# Substitutions in a minibinder against a thiazoline carboxylic acid hydrolase

The target is L-2-amino-thiazoline-4-carboxylic acid hydrolase from Euryarchaeota, and the sequence shown may be one domain of it.

Target sequence: MSFKSFLLKRLIVWDKIPYSLRWKKSVSGIGMIYLGALEMMQEKYGKDGVSNLNEIMYNIGFEQSTEILKMLGLKRDLEGCAYVLLAMHRIFGIKSKIVRKDDNKIVIHARKCRWGGHFKKWNARTCLSIDNYEAGLIEGILPFSEHIYTKRRSCGDNVCELIISFIDNNFDFPHSG

Starting minibinder, 65 residues: KDKDDDDFDLFLDFFFFMFKFAEQLLEKIIEFLKSGGGDPTTFQKYRKKLEKRRKKLLKFYLEKL

Co-folded model of the target and the binder:
């Protein structure tokens, strides 16, 4: 418990990382690069281009997952996945928190998003490739984890609601024998 | 101060990770365009600007502390 409380305090409650204007502008610039990439892929290559961008984003998340898990000293379990996501949200100026935790499911709420709040072109479809990055992050930690948004501010909801879950392949169904 | 040193180390880790994401994205887009006969020029320019921005911001933060 104290280890998780320490990490939570440093990452979620410790909003003391100096989010200077320079940091916030860098996040916004990265969002512009991503938006430009999505627009280019869609305009020049249609659905195939967007599919390739989704794969690229997933692979980046998958490749980064071990590094950020180690940086934070987290275990390879569903809660570790949740804290990695919370940390990455903090890096990109998204305030998110765990609002419900069950045996195999964790619900995260995200409010305020620097990208969604700044770019008029940012909509639900724009968020979809970001979903792939987040899926890659948690699947790189926990291969049978699942990641789904059930509410999005870009769709008019008052919060983004993310559910991550884990299917334990060690649970065998009873065989007819 | 010692507290600021721990916060700064974590800040640097997050700083590098933020730029690593963007740099990896640009690299893979450039590779996709080159392999598919597309024109990577715009994203090559973005990569150069991002590298300059990262180096400039890192120098700024190191000089402040």
């Amino acid at each position: 418990m104290s280890f998780k409380s320490f990490l939570l305090k440093r990452l979620i409650v410790w909003d003391k990382i100096p989010y200077s204007l320079r940091w916030k502008k860098s996040v916004s610039g990265i969002g512009m690069i991503y938006l430009g990439a999505l627009e280019m892929m869609q305009e020049k290559y249609g659905k195939d281009g967007v599919s390739n961008l989704n794969e690229i984003m997933y692979n980046i998340g998958f490749e980064q997952s071990t590094e950020i898990l180690k940086m934070l000293g987290l275990k390879r379990d569903l809660e570790g996945c949740a804290y990695v996501l919370l940390a990455m949200h903090r890096i990109f100026g998204i305030k998110s928190k765990i609002v419900r935790k069950d045996d195999n499911k964790i619900v995260i709420h995200a409010r305020k998003c620097r990208w969604g709040g700044h770019f008029k072109k940012w909509n639900a479809r724009t968020c979809l490739s970001i979903d792939n990055y987040e899926a890659g992050l948690i699947e790189g930690i926990l291969p049978f984890s699942e990641h789904i948004y059930t509410k999005r501010r870009s769709c008019g909801d008052n919060v983004c609601e993310l559910i991550i879950s884990f299917i334990d392949n060690n649970f065998d169904f009873p065989h007819s024998g | 101060k010692d507290k600021d040193d721990d916060d700064f180390d974590l800040f640097l880790d997050f700083f590098f990770f933020m730029f690593k994401f963007a740099e990896q994205l640009l690299e893979k887009i450039i590779e996709f365009l080159k392999s598919g006969g597309g024109d990577p020029t715009t994203f090559q320019k973005y990569r150069k600007k991002l590298e300059k921005r990262r180096k400039k911001l890192l120098k700024f933060y190191l000089e402040k502390l």

Everything below, structures and rankings alike, is computed; no binding has been measured in an assay.

## 1. Phe15 to Met, Phe43 to Leu, Lys56 to Glu

The first mutant is compared with the starting design, which serves as the incumbent, the best design so far. In the binder's first helix, Phe15 lies against the target's Trp23. In the second helix, Phe43 covers the target's Ala37 and Met40, while Lys56 has no lasting contact with the target. With all three substitutions in place, the mutant ranks far lower, and the starting design remains the incumbent. The prediction does not settle on a reliable placement, so there are no new contacts to read. Leu43 offers less surface to Ala37 and Met40 than Phe does, which may contribute, but the substitutions cannot be separated.

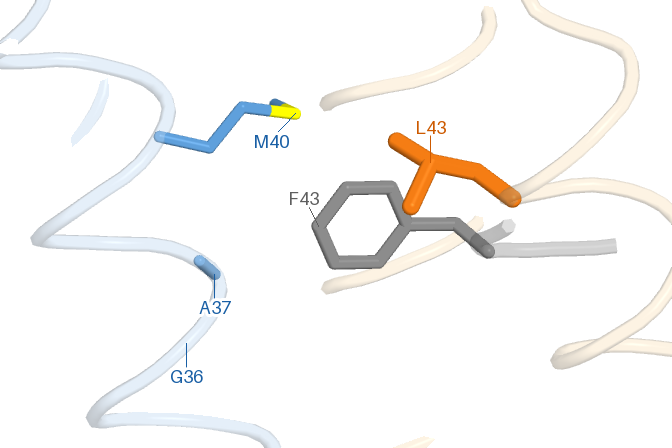
Close-up of Phe43 to Leu, with the old side chain in gray, the new one in orange and the target's Gly36, Ala37 and Met40 in blue. Only one of the repeated predictions is pictured each time, with dashes for its possible hydrogen bonds; a bond that most other predictions lack is treated as absent in the text.

## 2. Phe11 to Tyr, Phe60 to Glu

Phe11, in helix 1 of the binder, rests against the target's Pro18 and Trp23. Phe60, in helix 2, lies over the target's Arg22. The double mutant ranks lower than the incumbent, which is kept. Tyr11 still meets Trp23 but now touches the target's Tyr19 instead of Pro18. Glu60 forms a salt bridge with Arg22, yet it also sits near the target's Asp15, another negative charge. Elsewhere, the binder's Asp13 and Phe14 lose their contact with the target's Met71. The repulsion from Asp15 probably offsets part of what the salt bridge offers.

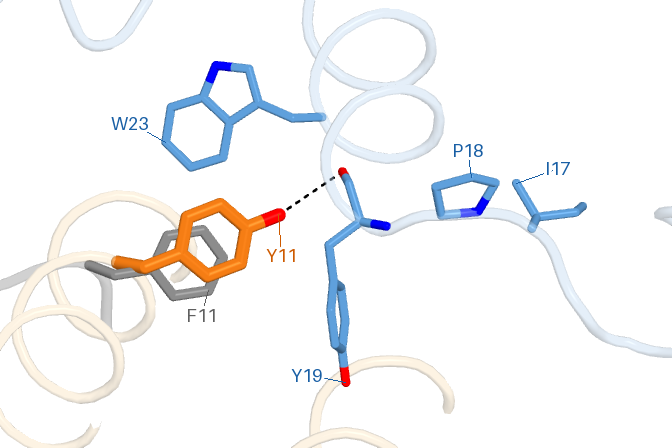
Close-up of Phe11 to Tyr, with the target's Ile17, Pro18, Tyr19 and Trp23.

## 3. Phe8 to Ile, Gln24 to Met, Phe32 to Gln

All three positions are in helix 1. Phe8 makes no stable contact with the target. Gln24 lies against the target's Ile60 and hydrogen-bonds with its Gln64, and Phe32 fills a site formed by the target's Met41, Tyr45 and Asn52. Combined, these substitutions produce a mutant that ranks far lower, so the incumbent stands. Its modelled position is too uncertain to compare contacts. A plausible cost is at position 32, where polar Gln replaces a large aromatic ring beside Met41 and Tyr45, although the other changes may matter too.

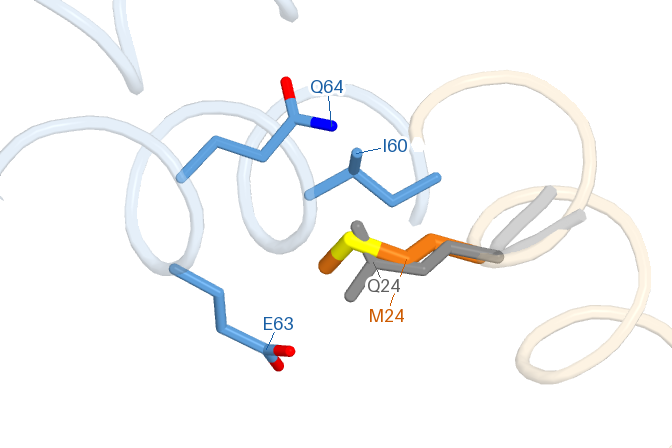
Close-up of Gln24 to Met, with the target's Ile60, Glu63 and Gln64.

## 4. Asp7 to Asn, Phe19 to Asn, Leu26 to Tyr

These substitutions are also spread along helix 1. Asp7 has only marginal contact with the target's Arg10 and Trp14, and Phe19 only grazes its Ser26. Leu26 is better engaged, resting on the target's Ile33. The mutant ranks far lower and is not carried forward. No dependable binding arrangement is predicted for it. Tyr is larger and more polar than Leu, so it may suit the site beside Ile33 poorly, but nothing here isolates that substitution from the two changes to Asn.

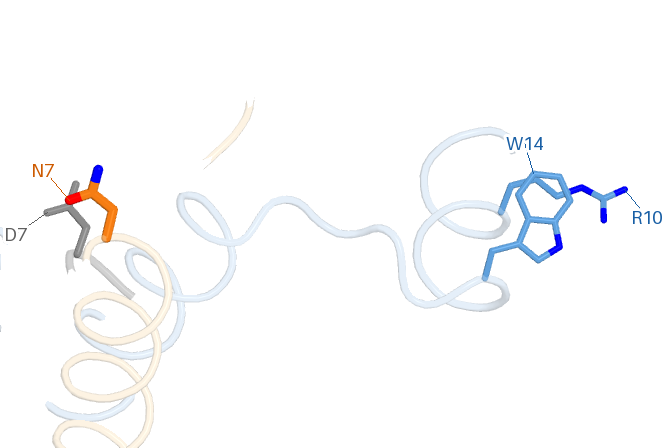
Close-up of Asp7 to Asn, with the target's Arg10 and Trp14.

## 5. Asp6 to Tyr, Leu25 to Phe, Leu57 to Phe

Asp6, near the start of helix 1, comes only loosely near the target's Arg10. Further along the same helix, Leu25 fits against the target's Tyr34 and Ile60. Leu57, in helix 2, covers part of the target's Arg22. Against the incumbent, the triple mutant ranks far lower, and the incumbent is retained. The model again gives no trustworthy position from which to read contacts. Phe is bulkier than Leu and may be crowded at position 25, though the combined result cannot confirm this.

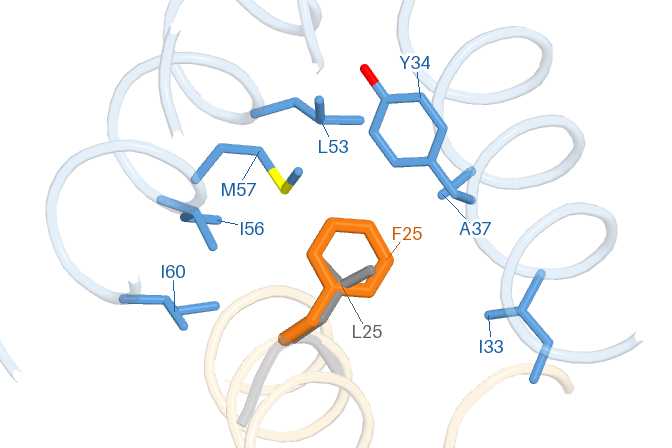
Close-up of Leu25 to Phe, with the target's Ile33, Tyr34, Ala37, Leu53, Ile56, Met57 and Ile60.

## 6. Phe8 to Ile, Phe14 to Lys, Ile29 to Val

In helix 1, Phe8 is without a stable target contact, and Ile29 lies at the margin of the target's Ala37 and Met40. Phe14 is far more buried, surrounded by the target's Leu11, Ile17, Trp23, Met71, Leu72 and Ile91. This mutant ranks far lower; the incumbent does not change. Its placement is not predicted with confidence. The likeliest problem is Lys14, which brings a positive charge into a strongly hydrophobic site, but the accompanying substitutions prevent a firm assignment.

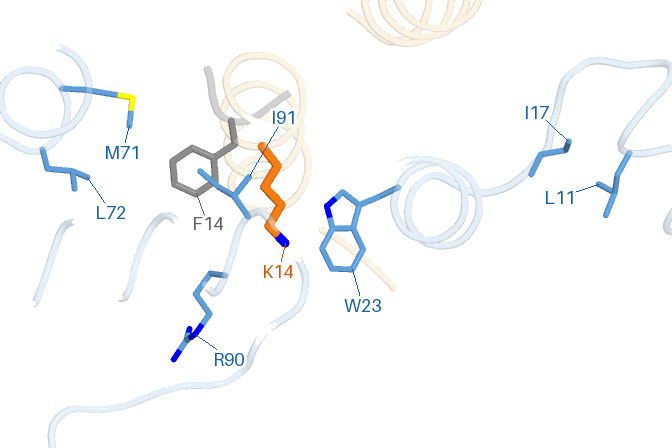
Close-up of Phe14 to Lys, with the target's Leu11, Ile17, Trp23, Met71, Leu72, Arg90 and Ile91.

## 7. Phe14 to Met, Ile29 to Val, Leu33 to Phe

Phe14 occupies the same hydrophobic site as before, and Ile29 the same marginal one. Leu33, near the end of helix 1, rests on the target's Met40 and Tyr45. The mutant ranks higher and becomes the incumbent. Met14 meets the target's Met71, Ala87 and Ile91, a smaller set of neighbours than Phe14 had. Val29 now lies against Met41, and Phe33 reaches Met40, Met41, Lys44 and Tyr45. Elsewhere in the binder, the backbone of Gly38 hydrogen-bonds with the target's Tyr45, Phe43 gains Gly36 and Tyr46 gains Ile33. The larger aromatic surface of Phe33 may help, although the gain belongs to the set.

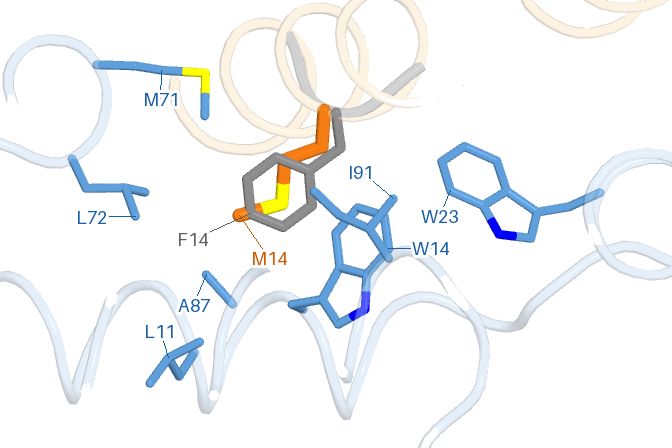
Close-up of Phe14 to Met, with the target's Leu11, Trp14, Trp23, Met71, Leu72, Ala87 and Ile91.

## 8. Phe8 to Ile, Phe15 to Met, Lys52 to Glu

In the new incumbent, Phe8 in helix 1 and Lys52 in helix 2 have no stable target contact, while Phe15 lies against the target's Trp23. Together the substitutions give a mutant that ranks higher, and it is now the incumbent. Ile8 comes only lightly near the target's Pro18, and Glu52 still touches nothing on the target. Met15 keeps Trp23 and adds Ile91. Among unchanged binder residues, Phe11 gains Ile91, Leu50 gains Ile30 and Leu57 gains Trp23. Met's flexible, hydrophobic side chain may help it serve both Trp23 and Ile91, but its share of the gain is not isolated.

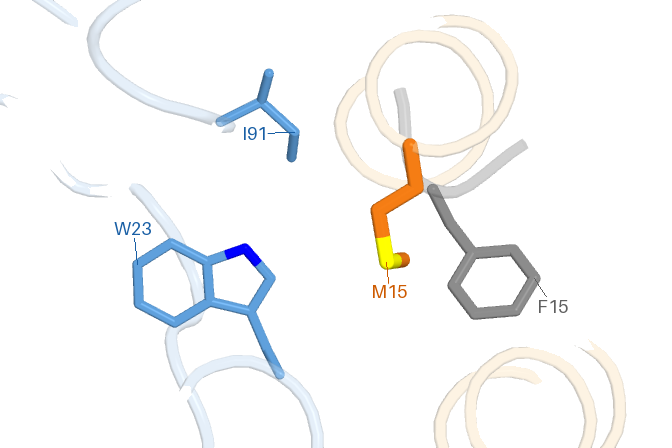
Close-up of Phe15 to Met, with the target's Trp23 and Ile91.

## 9. Met15 to Phe, Gln24 to Met

The first substitution restores the original residue at position 15, where Met touches the target's Trp23 and Ile91. Gln24 lies on the target's Ile60 and hydrogen-bonds with its Glu63 and Gln64. The double mutant ranks higher and replaces the incumbent. Phe15 keeps only Trp23, while Met24 contacts Ile60 and Glu63 without the hydrogen bonds. The binder's Phe17 gains Ile91 but loses Met88, Phe21 and Leu25 gain Ile60, Phe11 loses Ile91, and Asp7 loses its salt bridge with the target's Arg10. Hydrophobic Met plausibly suits Ile60 better than polar Gln does, though position 15 changes as well.

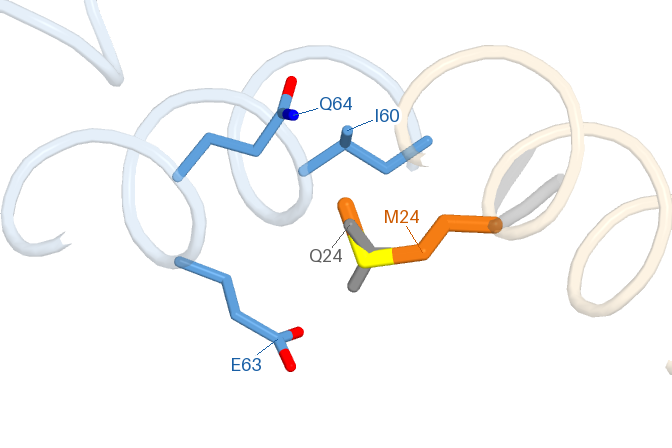
Close-up of Gln24 to Met, with the target's Ile60, Glu63 and Gln64.

## 10. Phe11 to Tyr, Phe15 to Met, Lys28 to Asp

Phe11 and Phe15 both lie against the target's Trp23, and Lys28, further along helix 1, covers its Ile56. The mutant ranks far lower than the incumbent, which remains in place. No reliable arrangement emerges from the prediction. Asp is shorter than Lys and carries the opposite charge, so it is probably a poor cover for Ile56. The result still belongs to all three substitutions.

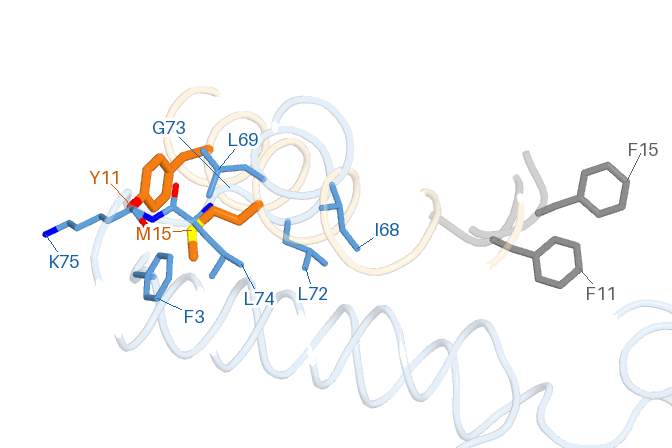
Close-up of Phe11 to Tyr and Phe15 to Met, the variant laid onto the earlier design's pose, with the target's Phe3, Ile68, Leu69, Leu72, Gly73, Leu74 and Lys75.

## 11. Asp6 to Glu, Phe15 to Tyr, Phe19 to Tyr

Asp6 has no stable target contact, Phe15 lies against the target's Trp23, and Phe19 makes slight contact with its Ser26. The incumbent survives, since this mutant ranks far lower. Glu6 remains without a partner. Tyr15 touches the target's Arg22 and Trp23, and its side chain hydrogen-bonds with the backbone of Trp23; Tyr19 touches Ser26 and hydrogen-bonds with it. The binder's Met14 gains Met71 and Met18 gains Val27, while Leu10 loses Met71 and Leu57 loses Arg22. These contacts do not explain so large a drop.

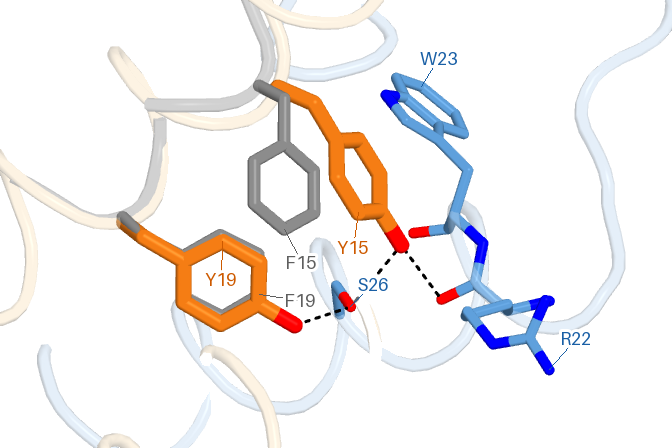
Close-up of Phe15 to Tyr and Phe19 to Tyr, with the target's Arg22, Trp23 and Ser26.

## 12. Met18 to Gly, Lys28 to Asp

Met18 is central to helix 1 and touches the target's Trp23, Ser26, Ile30, Ile91 and Phe92. Lys28 covers the target's Ile56. The double mutant ranks far lower, leaving the incumbent unchanged, and its binding position is not resolved. Gly has no side chain with which to replace Met18's broad hydrophobic contact, a likely reason for the drop, although Asp28 may add to it.

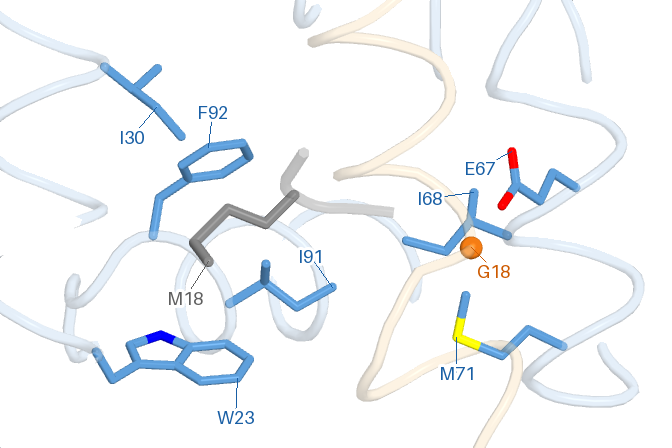
Close-up of Met18 to Gly, the variant laid onto the earlier design's pose, with the target's Trp23, Ile30, Glu67, Ile68, Met71, Ile91 and Phe92.

## 13. Leu10 to His, Leu25 to Met, Phe32 to Leu

Leu10 lies against the target's Met71, Leu25 against its Tyr34 and Ile60, and Phe32 against its Met41, Tyr45 and Asn52. The triple mutant ranks far lower, so the incumbent stays. His10 has no stable target contact. Met25 keeps Tyr34 and reaches Ala37, Leu53 and Met57, but loses Ile60; Leu32 keeps Met41 and Asn52 but loses Tyr45. Elsewhere, the binder's Phe17 loses its backbone hydrogen bond to Gln64, Phe21 loses Ile60 and Phe33 loses Met40. Leu32's smaller, non-aromatic side chain may account for the lost contact with Tyr45.

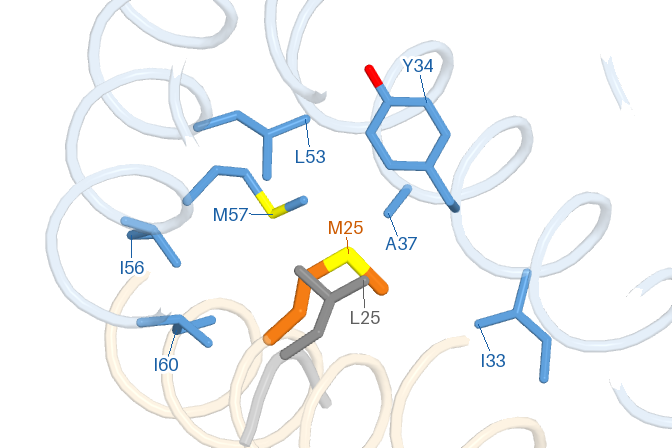
Close-up of Leu25 to Met, with the target's Ile33, Tyr34, Ala37, Leu53, Ile56, Met57 and Ile60.

## 14. Phe19 to Leu, Leu57 to Tyr, Phe60 to Tyr

Phe19 in helix 1 only skims the target's Ser26, while Leu57 and Phe60 in helix 2 both cover its Arg22. The mutant ranks lower, and the incumbent is kept. Leu19 has weak contact with Ser26 and Ile30, Tyr57 retains Arg22, and Tyr60 touches Tyr19 as well as Arg22. The binder's Asp7 regains its salt bridge with Arg10, Phe11 gains Ile91 and Met14 gains Ile68. Against this, Leu10 loses Met71, Phe17 loses Ile91 and Met18 loses Trp23. The edited positions keep their contacts, so they do not themselves explain the result.

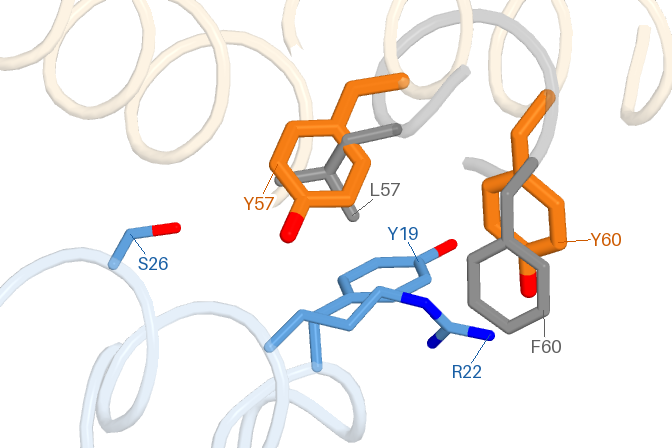
Close-up of Phe60 to Tyr and Leu57 to Tyr, the old binder laid onto the new pose, with the target's Tyr19, Arg22 and Ser26.

## 15. Phe11 to Tyr, Asp39 to Asn

Phe11 lies against the target's Trp23; Asp39, in the loop between the helices, has no stable target contact. The mutant ranks far lower and the incumbent remains. The whole binder shifts in the model. Tyr11 loses its hold on Trp23, and Asn39 stays without a partner. Met18 gains Val27, Phe19 gains Ile30 and Lys28 forms a salt bridge with Glu63, while Phe17 loses Ile91, Val29 loses Met41 and the backbone of Gly36 loses its hydrogen bond to Tyr45. Tyr's added polarity may suit the Trp23 site less well, though Asn39 cannot be excluded.

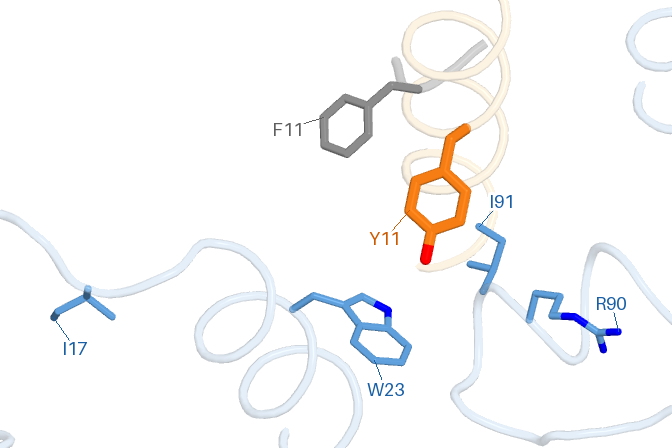
Close-up of Phe11 to Tyr, with the target's Ile17, Trp23, Arg90 and Ile91.

## The overall best design

The overall best is the mutant that pairs Phe15 with Met24. It ranks far higher than the starting design, from which it differs by Phe8 to Ile, Phe14 to Met, Gln24 to Met, Ile29 to Val, Leu33 to Phe and Lys52 to Glu.

Final design: KDKDDDDIDLFLDMFFFMFKFAEMLLEKVIEFFKSGGGDPTTFQKYRKKLEERRKKLLKFYLEKL

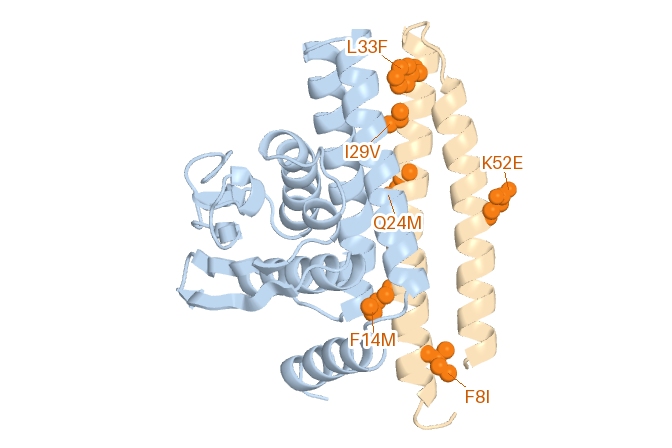
The whole final complex, with the target in pale blue, the binder in pale orange and the side chains that differ from the start as orange spheres.

## What this target wants from a binder

The predictions favor a mostly hydrophobic first helix. Near its start, Phe11 and Phe15 meet the target's Trp23, and Met14 and Met18 approach Ile91. Every mutant with Tyr11 ranks lower, always alongside other substitutions. Position 15 is less clear: Met appears in both higher- and lower-ranking mutants, and Tyr only in a lower-ranking one. Lys14 and Gly18 both accompany large drops, in keeping with a need for hydrophobic side chains there.

Further along, Met24 and Leu25 serve the target's Ile60, while Phe32 and Phe33 gather around Met41 and Tyr45. Met24 also occurs in a mutant that fails alongside Gln32, so its benefit may depend on its surroundings. Neither Phe nor Met improves on Leu25, nor Gln or Leu on Phe32, in the combinations tried. Lys28 is best kept, since both mutants with Asp there rank far lower.

The second helix contributes Phe43 against Ala37 and Met40, with Leu57 and Phe60 over Arg22. At position 60, neither a salt bridge from Glu nor a Tyr ring raises the ranking in its combination. The predictions therefore favor keeping large hydrophobic side chains at these sites, avoiding charge or lost bulk where the target is hydrophobic, and not treating an added polar contact as a gain in itself. Because every mutant combines substitutions, these remain lessons about sets, not proof for single residues.